# Minibinder designs against an Arsenophonus phage gp6-like head-tail connector protein

Target sequence: MLPTLDDLHLKCRIDTDEEDALLLMYLAAAKEKVENYLNRSLSESKKQTQNATQLVITPLIKQALILAVGFWYDTRELKKIPLDFTKY

Starting binder sequence: SSIEEKKERFIDEFEELLKESEDISPETIEAAAKIAAIAVKEVTDVDPKDFGKLLIERVLKAIA

Predicted structure:
């Protein structure tokens, strides 16, 4: 089960939808980067029959993704290294 | 600095997540640790192999 906008709003303490595109971009980047690092895809469902290269998003993985997005959101103005999600 | 404080809080949250997890599958723990390593690497100038390896070693020690 992939994190929802509600999950991300709660973690980041956001009460509007004005930054939803940013939050979803952070989530997509986290998922893509970890998939490349693992050389596996993260699946929302057990229904996939191609499970040799897939890893189901467990509650632990979901929470790790939420923490990662929250960390990027918290540090978005405090860059030591510029965040560039379009290049990676 | 402010970034180091946020990094320390993130690491504490991640370690607490692992301590509270009932999911002991090694591949799931590895995936979670790599997510954390990637998140920190994108904000700080740490080597993701070194940091991710440290996180994985901590997790493996905790479940052994």
């Amino acid at each position: 089960m992939l994190p929802t906008l509600d999950d991300l709003h709660l973690k980041c303490r956001i009460d509007t939808d004005e930054e939803d595109a940013l939050l979803l971009m952070y989530l997509a980047a986290a998922k893509e980067k970890v998939e490349n690092y693992l050389n596996r895809s993260l699946s929302e469902s057990k229904k996939q029959t191609q499970n040799a290269t897939q890893l189901v998003i467990t509650p632990l993985i979901k929470q790790a993704l939420i923490l990662a997005v929250g960390f990027w959101y918290d540090t978005r103005e405090l860059k030591k290294i510029p965040l560039d999600f379009t290049k990676y | 600095s402010s970034i180091e404080e946020k990094k320390e809080r993130f690491i504490d949250e991640f370690e607490e997540l692992l301590k509270e997890s009932e999911d002991i599958s090694p591949e799931t723990i590895e995936a979670a640790a790599k997510i954390a390593a990637i998140a920190v690497k994108e904000v700080t100038d740490v080597d993701p192999k070194d940091f991710g390896k440290l996180l994985i070693e901590r997790v493996l020690k905790a479940i052994a």

All structures and binding outcomes here are computational predictions, not measurements.

## Design 1: glutamate 13 to arginine

In the binder's first helix, Glu13 forms a salt bridge with target Lys11 and rests against Leu67. Our model estimates that arginine here leaves binding about the same.

Arg13 still meets Leu67 but brings a positive charge close to Lys11, which suggests that the salt bridge contributes little. The starting binder remains the running best.

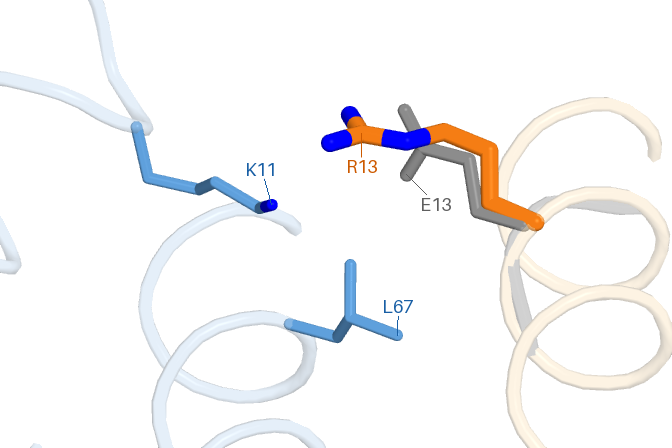
Glutamate 13 to arginine, with the old side chain in gray, the new one in orange and target Lys11 and Leu67 in blue. Dashes in these pictures mark polar contacts in a single prediction; a bond that most other predictions lack is treated as absent in the text.

## Design 2: leucine 18 to valine

Binder Leu18, also in the first helix, lies against target Leu60. The model output for valine is improved binding, and this becomes the running best.

Val18 only grazes Leu60. Elsewhere, binder Lys6 gains a salt bridge with target Asp74 and binder Ile35 reaches target Ile61, while contacts with target Phe71, Leu55 and Thr58 lapse. The smaller side chain may let the helices settle differently.

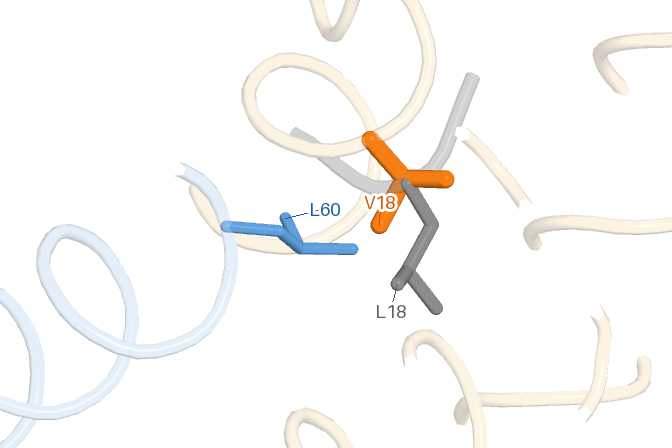
Leucine 18 to valine, beside target Leu60.

## Design 3: leucine 17 to proline, lysine 34 to arginine, lysine 49 to serine

Binder Leu17 touches target Leu60 and Gln63. Lys34, in the binder's second helix, meets target Tyr37 and Leu38, and Lys49, in the third, brushes Tyr37. The variant's predicted interaction is far weaker than that of the running best, which stays.

Pro17 loses Leu60, Arg34 hydrogen-bonds to Tyr37 but leaves Leu38, and Ser49 makes no lasting contact. Proline disrupts helical backbone hydrogen bonding, making it the likeliest cause, though it is not tested alone.

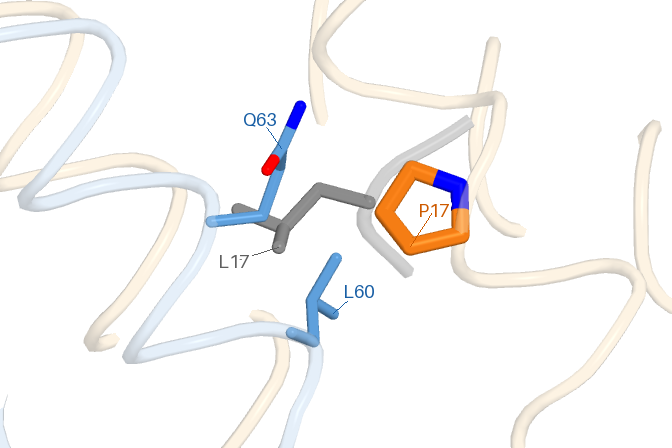
Leucine 17 to proline near target Leu60 and Gln63, with the old binder superimposed on the new pose.

## Design 4: phenylalanine 10 to leucine, leucine 17 to isoleucine, proline 48 to valine

Binder Phe10 sits against target Leu67 and Phe71, Leu17 against target Leu60 and Gln63, and third-helix Pro48 just reaches target Tyr37. Our model estimates that these mutations boost binding, and all three enter the running best.

Leu10 and Ile17 keep the same partners, and Val48 meets Tyr37 more fully, although binder Lys6 loses its salt bridge. A better hydrophobic fit is plausible, but no single mutation can take the credit.

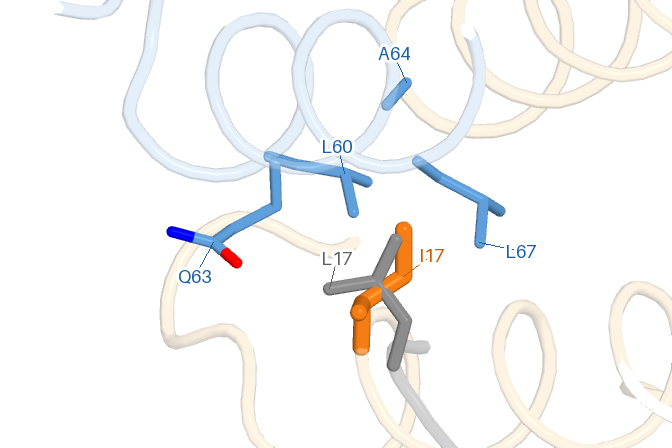
Leucine 17 to isoleucine, among target Leu60, Gln63, Ala64 and Leu67.

## Design 5: lysine 6 to arginine, isoleucine 29 to tyrosine, alanine 32 to tryptophan

Binder Lys6 lies along target Asp74, Thr75 and Leu78. In the second helix, Ile29 skims target Leu60 and Ala32 sits against it. The model output is impaired binding, so the running best stands.

Arg6 hydrogen-bonds to the Asp74 backbone, Tyr29 has no stable partner, and Trp32 stays on Leu60. The second helix loses contacts with target Tyr37, Ile61 and Trp72, perhaps because the bulky tryptophan displaces it.

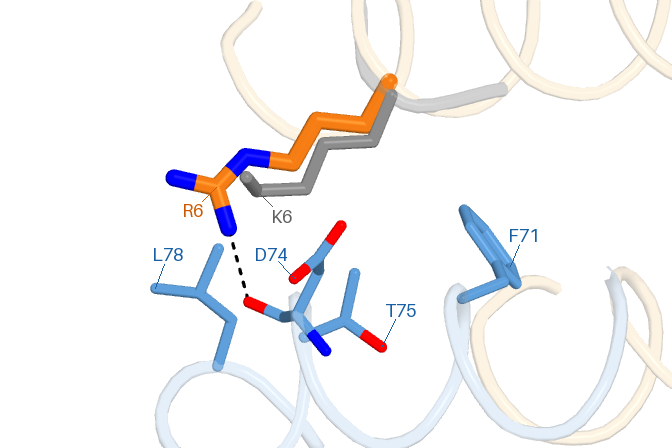
Lysine 6 to arginine, near target Phe71, Asp74, Thr75 and Leu78.

## Design 6: serine 21 to alanine

Ser21, in the loop after the binder's first helix, touches target Leu60. The variant's predicted interaction keeps roughly the strength of the running best, and the mutation is not retained.

Ala21 makes the same contact, so the hydroxyl appears dispensable.

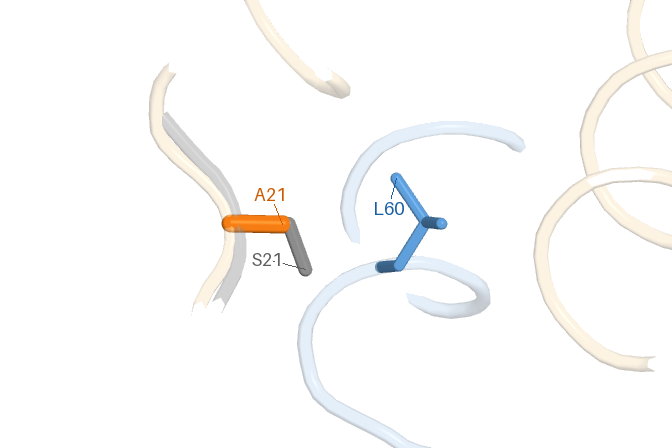
Serine 21 to alanine, beside target Leu60.

## Design 7: lysine 6 to arginine

This time binder Lys6, which contacts target Asp74, Thr75 and Leu78, changes alone. Our model estimates essentially no change in binding, and lysine stays.

Arg6 lies against Phe71 and Thr75, apparently an even trade. This points to the mutations at 29 and 32 as the likelier trouble in design 5.

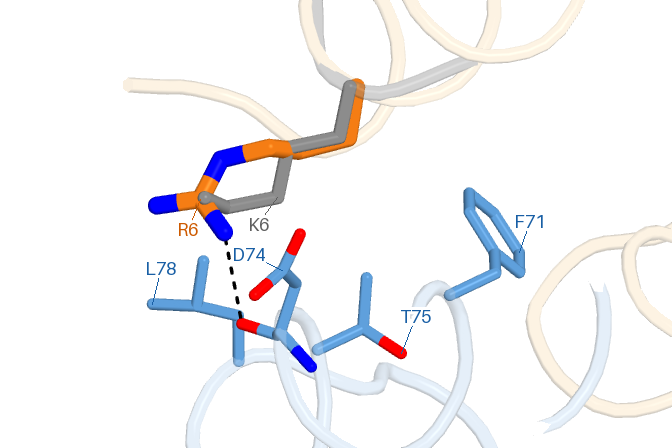
Lysine 6 to arginine, with target Phe71, Asp74, Thr75 and Leu78.

## Design 8: glutamate 42 to serine, threonine 44 to lysine, valine 48 to proline

Late in the binder's second helix, Glu42 forms a salt bridge with target Lys33 and leans on Trp72. Loop residue Thr44 grazes target Ile81, and Val48 meets target Tyr37. The model output is severely impaired binding, and the mutations are dropped.

Ser42 keeps Trp72 but loses Lys33, while Lys44 and Pro48 keep their predecessors' partners. The missing salt bridge is a plausible cause, though undoing part of design 4 may also matter.

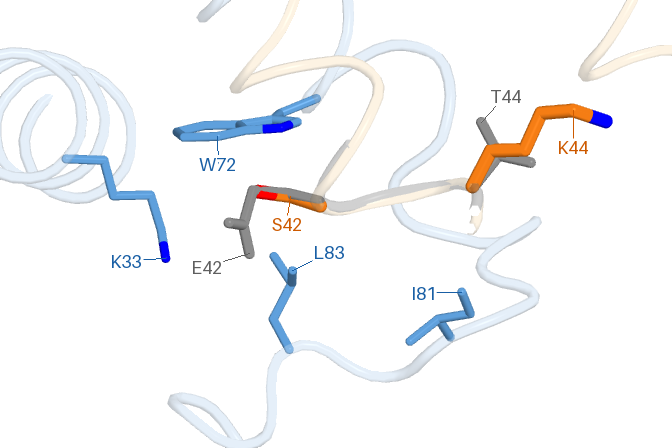
Glutamate 42 to serine and threonine 44 to lysine, with target Lys33, Trp72, Ile81 and Leu83.

## Design 9: glutamate 13 to methionine, phenylalanine 14 to asparagine, lysine 34 to methionine

Binder Glu13 pairs with target Lys11 and, like Phe14, touches Leu67. Binder Lys34 meets target Tyr37 and Leu38. The predicted interaction is about as strong as that of the running best, which is kept.

Met13 holds Leu67 without the salt bridge, Asn14 hardly reaches Leu67, and Met34 keeps only Tyr37. Binder Ile17 now touches Leu67 and may compensate. The pairing with Lys11 again looks optional.

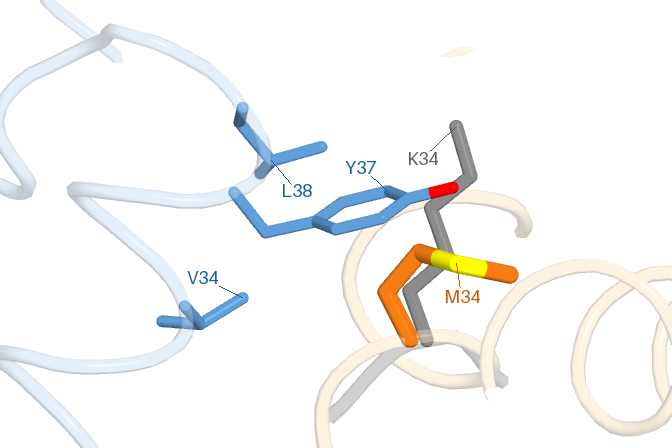
Lysine 34 to methionine, near target Val34, Tyr37 and Leu38.

## Design 10: lysine 6 to tyrosine

Binder Lys6 runs alongside target Asp74, Thr75 and Leu78. Our model estimates that tyrosine makes little difference to binding, so it is not carried forward.

Tyr6 keeps these partners and adds Phe71. The position seems to accept long side chains, whether charged or aromatic.

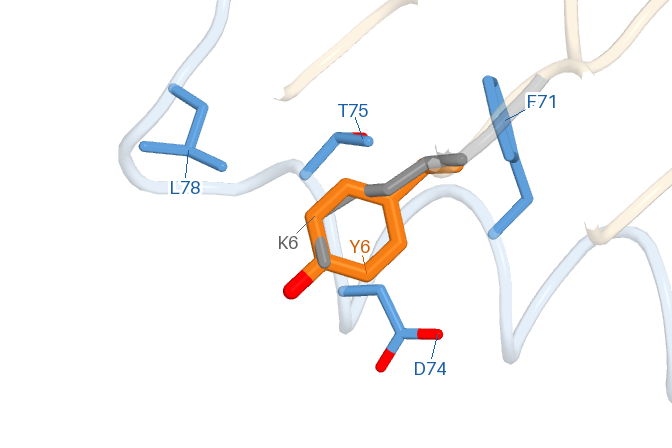
Lysine 6 to tyrosine, with target Phe71, Asp74, Thr75 and Leu78.

## Design 11: serine 21 to alanine, isoleucine 35 to alanine, glutamate 42 to glycine

Binder Ser21 touches target Leu60, and Glu42 engages target Lys33 and Trp72. Midway along the second helix, Ile35 nestles among target Val34, Ile61, Ala64 and Leu65. The model output is greatly impaired binding, leaving the running best in place.

Ala35 reaches only Ala64, and Gly42 loses the salt bridge and merely brushes Trp72 and Lys79. Since Ala21 is neutral alone, the loss probably comes from emptying the hydrophobic site, removing the glutamate, or both.

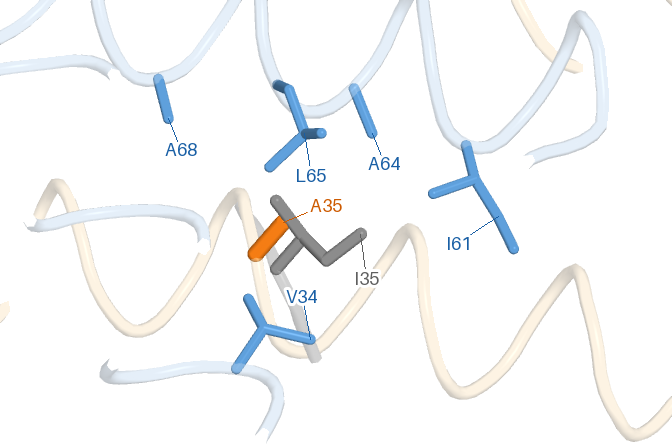
Isoleucine 35 to alanine, among target Val34, Ile61, Ala64, Leu65 and Ala68.

## Design 12: isoleucine 3 to tryptophan, isoleucine 35 to leucine, valine 43 to glutamate

Near the binder's N-terminus, Ile3 touches target Leu78. Ile35 occupies its hydrophobic site, and Val43, late in the second helix, meets target Phe71 and Thr75. The predicted interaction loses much of its strength against the running best, and nothing is retained.

Trp3 adds Thr75, Leu35 loses Ile61, and binder Ile38 slips off target Val34. Glu43 gains a salt bridge with target Lys79 but sits against Phe71 and Trp72. Placing a charge on those rings may be costly, as may the altered shape at 35.

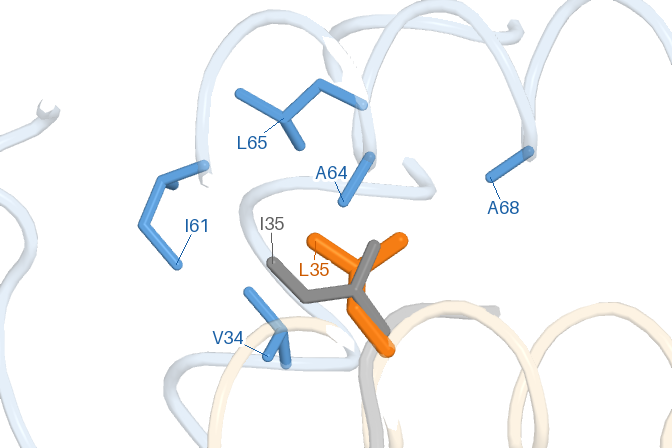
Isoleucine 35 to leucine, among target Val34, Ile61, Ala64, Leu65 and Ala68.

## Design 13: isoleucine 3 to leucine

Binder Ile3 rests against target Leu78. Our model estimates that leucine leaves binding largely unchanged, and isoleucine stays.

Leu3 keeps the contact, as might be expected of a similar side chain. Binder Lys6 regains its salt bridge with target Asp74, to no apparent benefit.

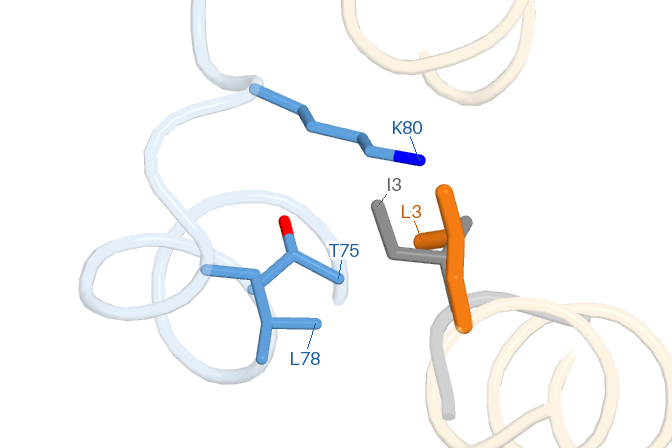
Isoleucine 3 to leucine, near target Thr75, Leu78 and Lys80.

## Design 14: threonine 28 to asparagine, lysine 34 to serine, leucine 60 to alanine

Early in the binder's second helix, Thr28 touches target Leu60 and Ile61, and Lys34 meets target Tyr37 and Leu38. The binder's own Leu60, in its third helix, has no persistent target contact. The model output is improved binding, and all three mutations join the running best.

Asn28 only skims its neighbors, Ser34 keeps Tyr37, and binder Ala60 stays clear of the target. Binder Glu27 now reaches target Leu55, and binder Ala31 replaces Ile35 against target Ile61. The helix may sit better, but the contacts do not clearly explain the gain.

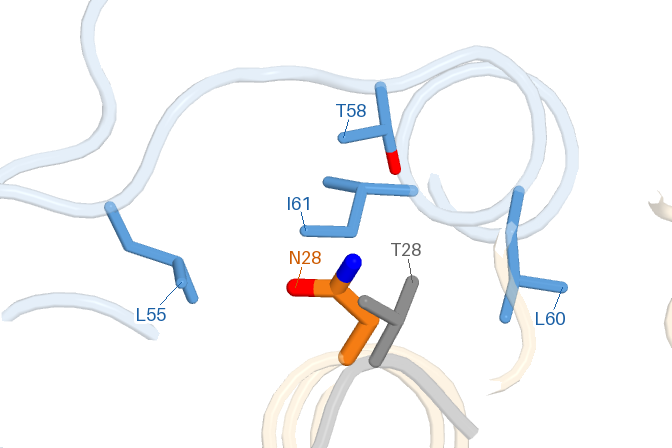
Threonine 28 to asparagine, near target Leu55, Thr58, Leu60 and Ile61.

## Design 15: leucine 10 to isoleucine

Binder Leu10 contacts target Leu67 and Phe71. The variant's predicted interaction roughly matches that of the running best, so leucine remains.

Ile10 keeps both partners, suggesting that hydrophobic character matters more here than branching.

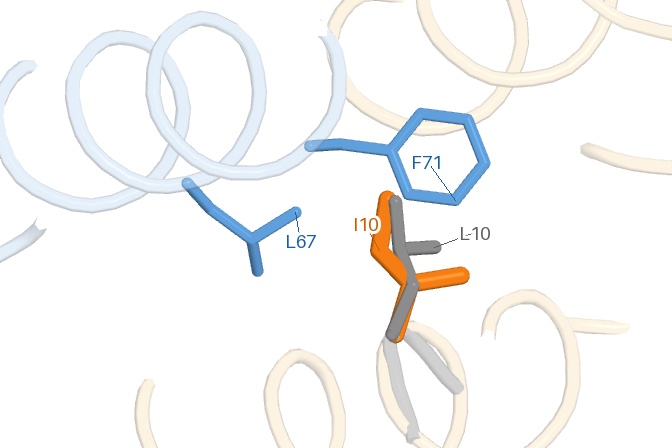
Leucine 10 to isoleucine, against target Leu67 and Phe71.

## Design 16: isoleucine 3 to threonine, isoleucine 29 to valine, alanine 39 to phenylalanine

Binder Ile3 touches target Leu78, and Ile29 grazes target Leu60. Second-helix Ala39 sits against target Ala68 and Trp72, with a backbone hydrogen bond to Trp72. Our model estimates that these mutations sharply diminish binding, and they are discarded.

Thr3 nearly loses Leu78, while Val29 still grazes Leu60. Phe39 reaches target Ala30 but loses the hydrogen bond. Its ring may be too large for so close an approach, though the other mutations could contribute.

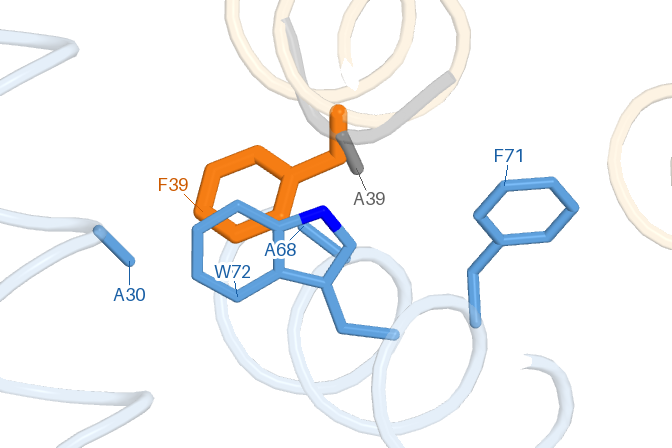
Alanine 39 to phenylalanine, among target Ala30, Ala68, Phe71 and Trp72.

## The final design

Design 14 is the overall best, with a confidently modelled interface and far better predicted binding than the start. It combines the mutations of designs 2, 4 and 14.

Final sequence: SSIEEKKERLIDEFEEIVKESEDISPENIEAAASIAAIAVKEVTDVDVKDFGKLLIERVAKAIA

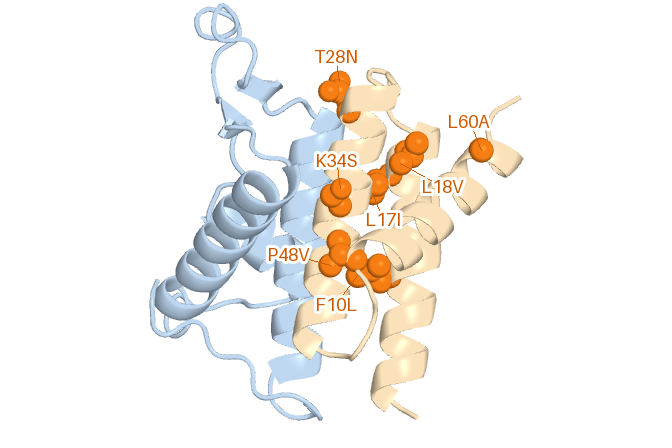
The final complex, with the target in pale blue, the binder in pale orange and side chains that differ from the start as orange spheres.

## What this target wants from a binder

The predictions favor two helices laid across the target's largely hydrophobic helical surface. The binder's second helix appears to carry the core: Ile35 against target Val34, Ala64 and Leu65, Ile38 against Val34 and Tyr37, a small Ala39 beside Trp72, an acidic Glu42 paired with Lys33, and a nonpolar Val43 on Phe71. Small residues at binder positions 31 and 32 face target Ile61 and Leu60.

On the first helix, the predictions favor medium-sized aliphatic residues at 3, 10 and 17, facing target Leu78, Phe71, Leu67 and Leu60, and valine over leucine at 18. Third-helix Val48 adds contact with target Tyr37. Binder positions 6, 13, 21 and 34 appear tolerant, and salt bridges to target Lys11 and Asp74 seem optional.

The predictions argue against proline at 17, bulky aromatics at 32 or 39, replacing Ile35 or Glu42, and a charge at 43. Each of these warnings is an inference from designs carrying several mutations at once.